The target was a helix-turn-helix transcriptional regulator from Exiguobacterium.

Target sequence: MNDAFLALIEFRRKKSKLTRREVAQRLEVDTSTYYRKESGKTEFTATEIFRVISLLGMEKDVEQQIFLNKGCVKATEEC

Starting nanobody, numbered sequentially along the chain: EVQLVESGGGLVQPGGSLTLSCAASGFTFSLNIMAWYRQAPGKKRELVAFIKIDGSTNYMDSVKGRFTISRDNAKNSVYLQMNSLRAEDTAVYYCAAVQPYPPNSSWGQGTLVTVSS

All structures and outcomes here were computed predictions, untested by experiment.

The first mutant changed the binder's Phe50 to Trp in CDR2 and Ala96 to Tyr in CDR3, and the predicted call was worse. Phe50 had rested against the target's Leu8, Phe11 and Asp61, while Ala96 had grazed its Ala4. The mutant could not be placed reliably, so crowding by the larger rings was only a possible cause. The starting design remained the reference, the best design so far.

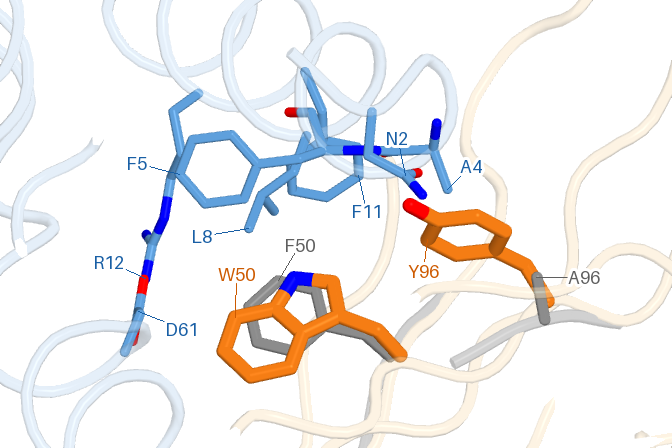
Phe50 to Trp and Ala96 to Tyr, laid onto the earlier pose, with old side chains gray, new ones orange and target residues, including Ala4, Leu8 and Phe11, blue. Only one of the repeated predictions is pictured each time, with dashes for its possible hydrogen bonds; some don't hold up in repeat predictions, and the text doesn't count them.

The way I saw it, Pro100 to Ile with Pro102 to Asn, both in CDR3, was a predicted gain for binding. Pro100 had touched the target's Phe5 and shared a backbone hydrogen bond with its Asn2. Ile100 kept Phe5, reached Val62 and Gln65, and bonded through its backbone to Gln65 instead. Asn102 only brushed Asn2, to which Pro102 had bonded. Broader hydrophobic packing or a freer backbone may have helped, and both replacements entered the reference.

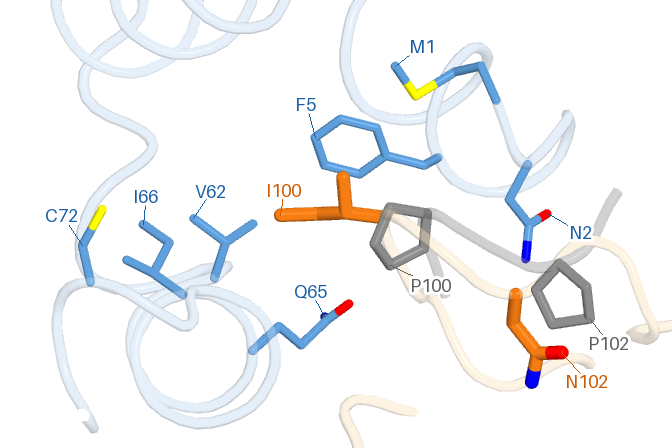
Pro100 to Ile and Pro102 to Asn, with the target's Asn2, Phe5, Val62 and Gln65.

In terms of predicted binding, Phe50 to Tyr with Asn58 to Gly made the binder far inferior to the reference. Both original CDR2 residues had leaned on the target's Phe11, and Phe50 also on its Leu8. No trustworthy pose emerged to show which replacement mattered, and neither was kept.

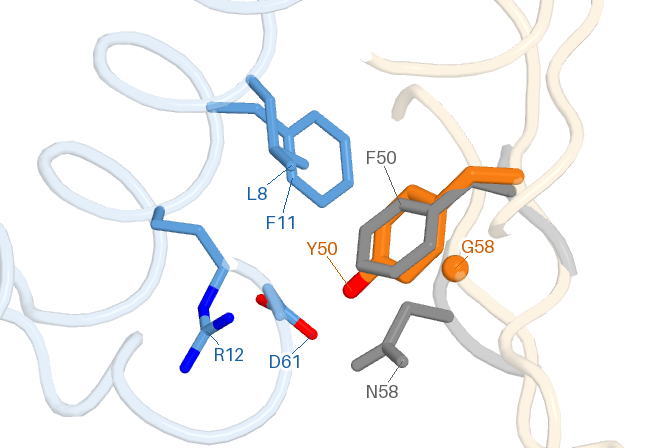
Phe50 to Tyr and Asn58 to Gly, with the target's Leu8 and Phe11.

Introducing Ile33 to Leu in CDR1 brought an improvement in modelled binding. Either side chain lay against the target's Asp61, and the binder's Lys52 lost its salt bridge to that residue. Leucine branches farther from the backbone and may have fitted more comfortably, but the contacts did not explain the gain. Leu33 was carried forward.

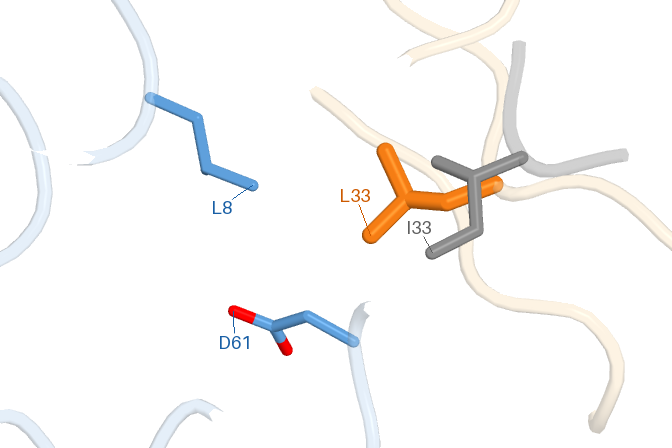
Ile33 to Leu, with the target's Leu8 and Asp61.

For Gln99 to Phe in CDR3, the expected effect on affinity was essentially none. Gln99 had contacted the target's Gln65 and made a backbone hydrogen bond to its Asn2. The phenylalanine merely skimmed Asn2, Phe5 and Gln65, apparently burying too little of its ring to help. The reference kept Gln99.

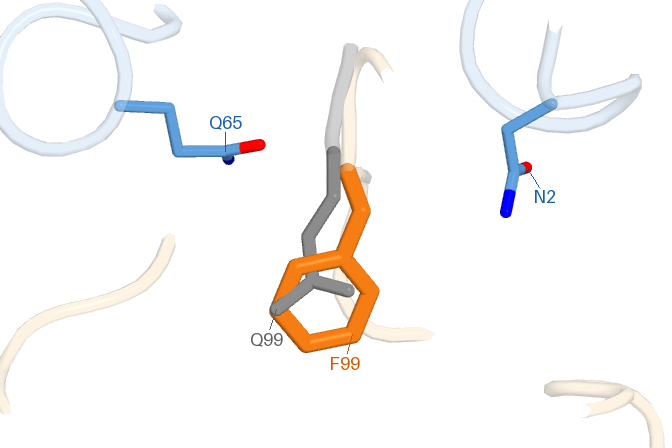
Gln99 to Phe, with the target's Asn2 and Gln65.

For Lys52 to Arg in CDR2 with Tyr101 to Trp in CDR3, the predicted call was better. Like the lysine, Arg52 sat near the target's positively charged Arg12, but it also met Lys60 and formed a salt bridge with Asp61. Position 101 moved from the target's Lys74 to its Ile49 and Phe50, a hydrophobic surface suited to an indole ring. Either change could have supplied the gain, and both joined the reference.

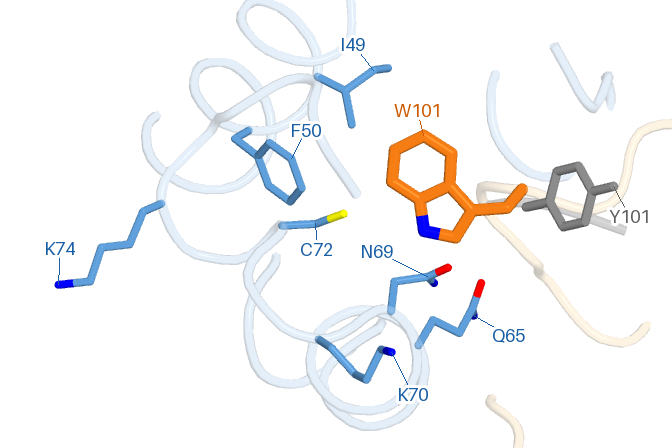
Tyr101 to Trp, with the target's Ile49, Phe50 and Lys74.

As I read the prediction, Asn58 to Asp was a loss for binding. This CDR2 residue stayed against the target's Phe11 and added a salt bridge to its Lys15, so the contacts alone did not account for the result. Stripping water from a charged group may have cost more than the bridge repaid. Asn58 stayed.

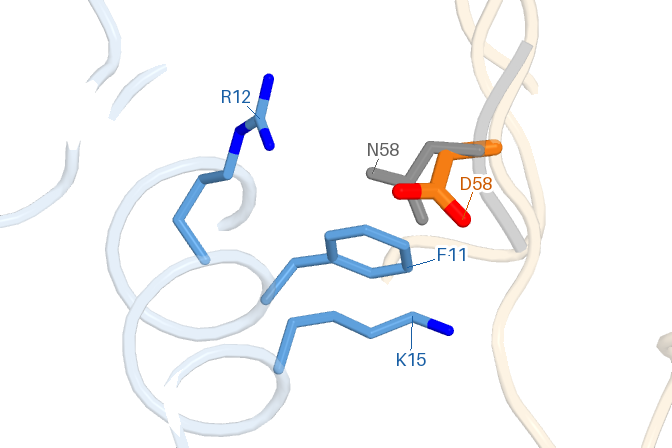
Asn58 to Asp, with the target's Phe11, Arg12 and Lys15.

In modelled binding, Asn58 to Asp with Trp101 to Tyr left the binder inferior to the reference. Asp58 still touched the target's Phe11 and now paired with its Arg12 and Lys15, while position 101 abandoned the target's Ile49 and Phe50 for Lys74 and Ala75. Because Asp58 had already been unfavorable alone, the tyrosine's share was uncertain. Both were dropped.

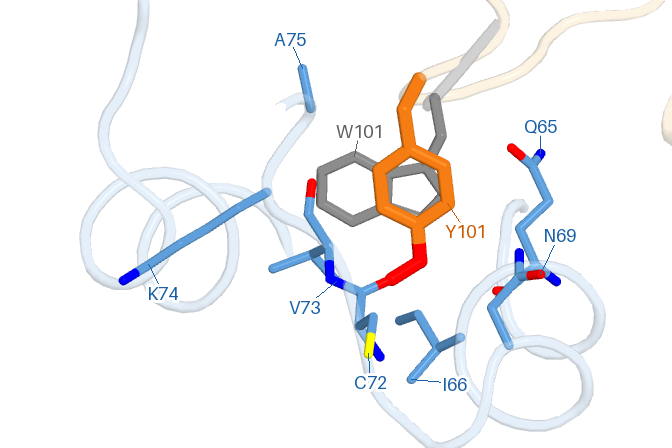
Trp101 to Tyr, with the target's Gln65, Lys74 and Ala75.

Putting Phe50 to Met and Trp101 to Leu into the binder gave a decline in predicted binding. Phe50 had spanned the target's Leu8, Phe11, Arg12 and Asp61, whereas methionine reached only Leu8. Leu101 met the target's Asn69 in place of its Ile49 and Phe50. The binder's Ser105 gained hydrogen bonds to the target's Asp3 and Ala4, but these seemingly could not offset the lost aromatic packing. The reference stood.

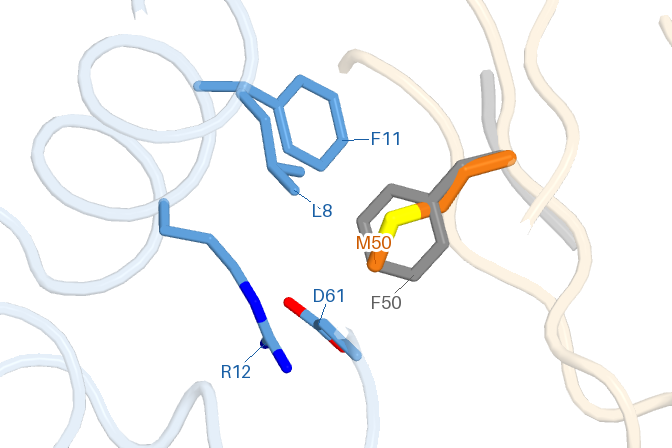
Phe50 to Met, with the target's Leu8, Phe11, Arg12 and Asp61.

The computed effect on affinity of Arg52 to Ile with Ile53 to Val, both in CDR2, was strongly detrimental. Position 52 lost its salt bridge to the target's Asp61 and its packing against Lys60, and position 53 left the target's Gln64. The shorter side chains made only glancing contact, and the binder shifted. Losing the charge pair was a plausible cause, though it was not isolated. Neither replacement was retained.

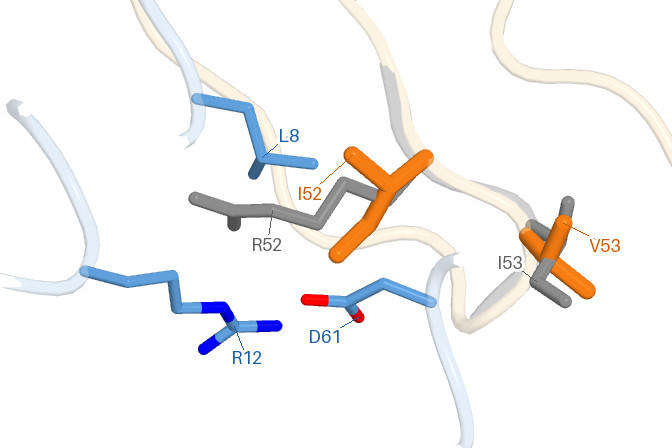
Arg52 to Ile and Ile53 to Val, with the old binder laid onto the new pose beside the target's Leu8, Arg12 and Asp61.

To my eye, Leu31 to Ser in CDR1 with Ile100 to Val in CDR3 was a gain for modelled binding. Ser31 largely gave up the leucine's contact with the target's Gln64. Val100 preserved the isoleucine's contacts with the target's Phe5, Val62 and Gln65 and added a backbone hydrogen bond to Asn2. Beside it, the binder's Trp101 gained a bond to the backbone of Gln65. The smaller residues may have let the loops settle closer, and the pair became part of the reference.

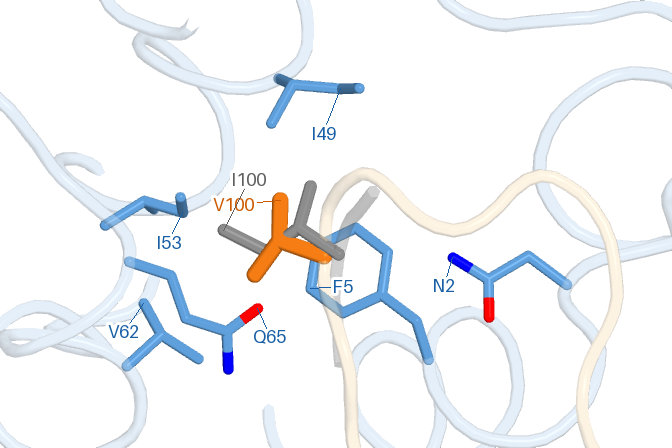
Ile100 to Val, with the target's Asn2, Phe5, Val62 and Gln65.

As for binding the target, Ser105 to Gly in CDR3 was predicted to make the binder far inferior to the reference. Ser105 had hydrogen-bonded to the target's Asn2 and Asp3 and to the backbone of Met1, Asp3 and Ala4, at the start of a helix. Glycine, lacking the hydroxyl, hardly reached Asn2, and the binder's Val100 and Trp101 lost hydrogen bonds too. The serine appeared to anchor the loop, and it was kept.

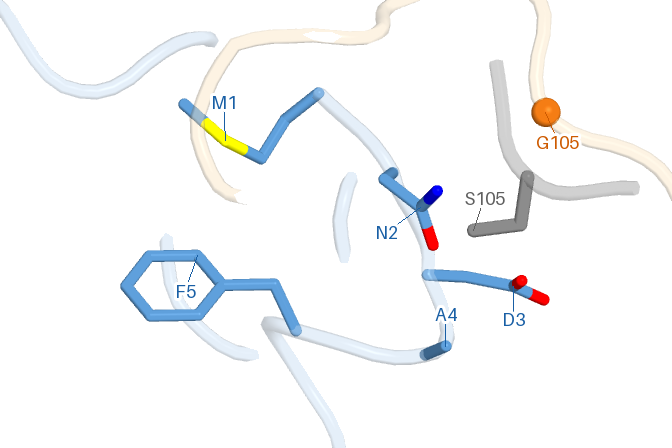
Ser105 to Gly, with the target's Met1, Asn2, Asp3 and Ala4.

Introducing Tyr59 to Asp in CDR2 produced a steep decline in computed binding. Its backbone hydrogen bond to the target's Lys15 survived, so the local contact offered no explanation. Farther away, the binder's Val100, Asn104 and Ser105 lost bonds to the target's Met1 or Asn2. The tyrosine may have supported the binder's own structure, and it stayed in the reference.

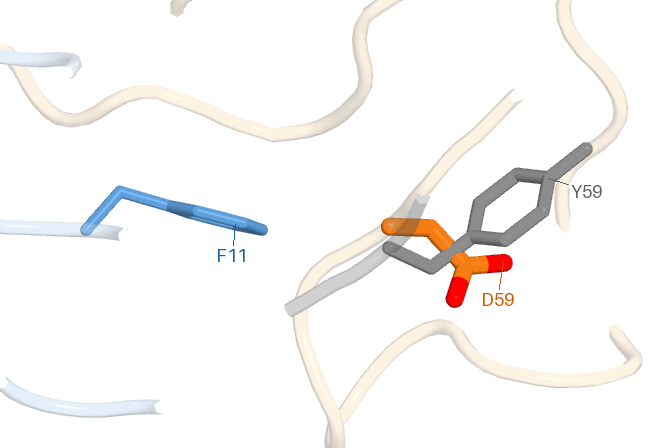
Tyr59 to Asp, with the target's Phe11.

The expected effect on affinity of Leu33 to Ile with Ser105 to Tyr was severely detrimental. Position 33 still lay against the target's Asp61, but Tyr105 found no lasting contact to replace the serine's hydrogen bonds, and the binder's Trp101 slipped off the target's Ala46 and Phe50. A bulky ring probably could not put its hydroxyl where serine had. Isoleucine had also been the poorer residue at 33 earlier, so both may have contributed. Both were discarded.

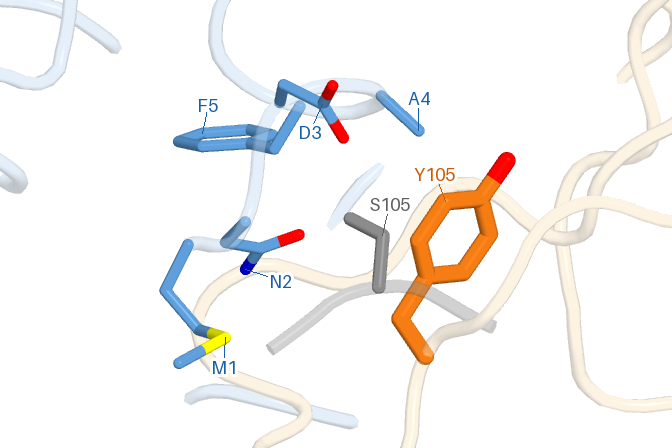
Ser105 to Tyr, with the target's Met1, Asn2, Asp3 and Ala4.

For Gln99 to Phe with Asn104 to Ser, both in CDR3, the predicted call was far worse. Position 99 traded a backbone bond to the target's Asn2 for packing against Phe5, Leu8, Asp61, Val62 and Gln65, while position 104 lost its bond to the backbone of Met1. The pose moved, and the binder's Val100 came off Phe5. Phe99 alone had been neutral in an earlier reference, which suggested that Ser104 or the changed surroundings mattered. The reference was unchanged.

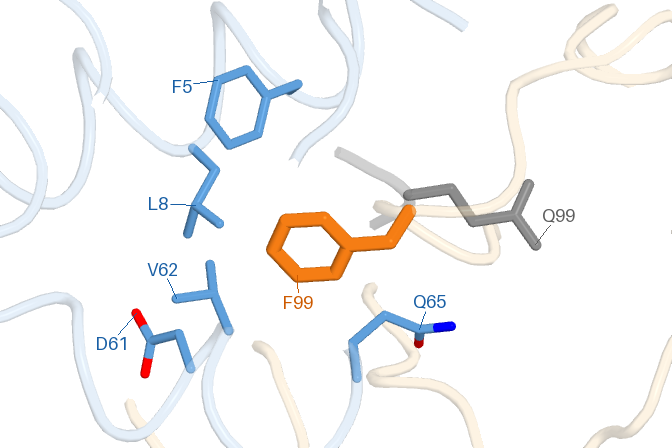
Gln99 to Phe, with the target's Phe5, Leu8, Val62 and Gln65.

The way I saw it, changing the binder's Phe50 to Tyr alone was a non-event for predicted binding. The ring kept the target's Leu8, Phe11 and Asp61, reached Arg12, and added hydrogen bonds to Arg12 and Asp61, which perhaps only replaced bonds to water. This pointed toward Gly58 in the earlier pairing with Tyr50, although the reference had changed since. Phe50 was retained.

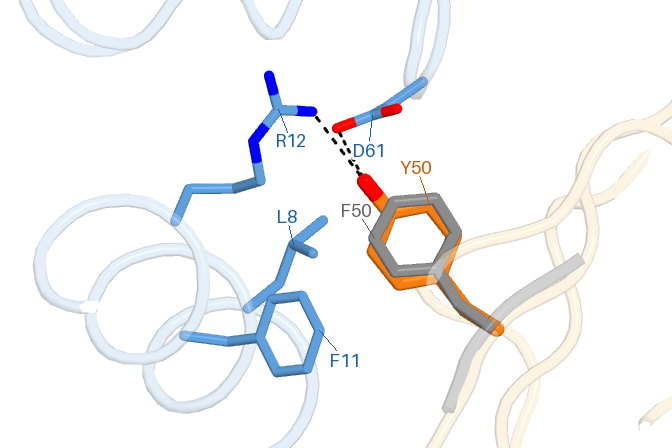
Phe50 to Tyr, with the target's Leu8, Phe11, Arg12 and Asp61.

The best design overall differed from the start by Leu31 to Ser, Ile33 to Leu, Lys52 to Arg, Pro100 to Val, Tyr101 to Trp and Pro102 to Asn. It was predicted to bind far better, with a confidently modelled interface.

Final sequence: EVQLVESGGGLVQPGGSLTLSCAASGFTFSSNLMAWYRQAPGKKRELVAFIRIDGSTNYMDSVKGRFTISRDNAKNSVYLQMNSLRAEDTAVYYCAAVQVWNPNSSWGQGTLVTVSS

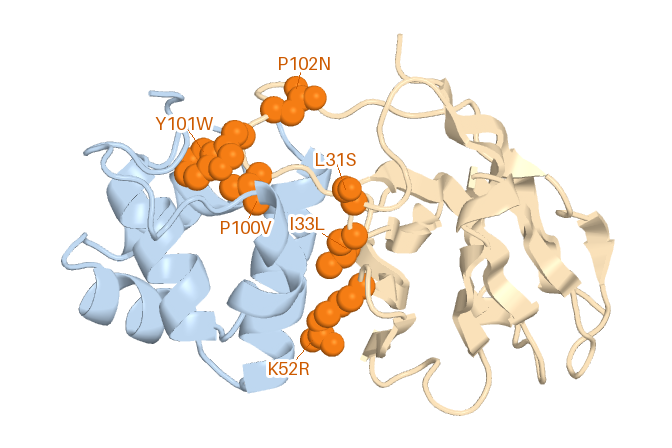
The whole final complex, with the target pale blue, the binder pale orange and side chains that differ from the start as orange spheres.

The predictions favored a CDR3 that held the target's N-terminus through hydrogen bonds, notably from a small, polar Ser105. They also favored, though only in paired replacements, a compact hydrophobic residue at 100 against the target's Phe5 and Val62, tryptophan at 101 against its Ile49 and Phe50, and arginine at 52 facing its Asp61. Leucine suited binder position 33, and either phenylalanine or tyrosine at 50 covered the target's Leu8 and Phe11. The framework's Tyr37, Leu47 and Trp107 lined the same helix but were never varied.

The changes to avoid, by these predictions, were aspartate at binder position 58 or 59, loss of Ser105, and the combinations that removed Arg52, Trp101 or Asn104. An extra salt bridge or a larger ring was no guarantee of improvement, and the favored design combined hydrophobic packing on the target's helices with intact hydrogen bonds at its N-terminus.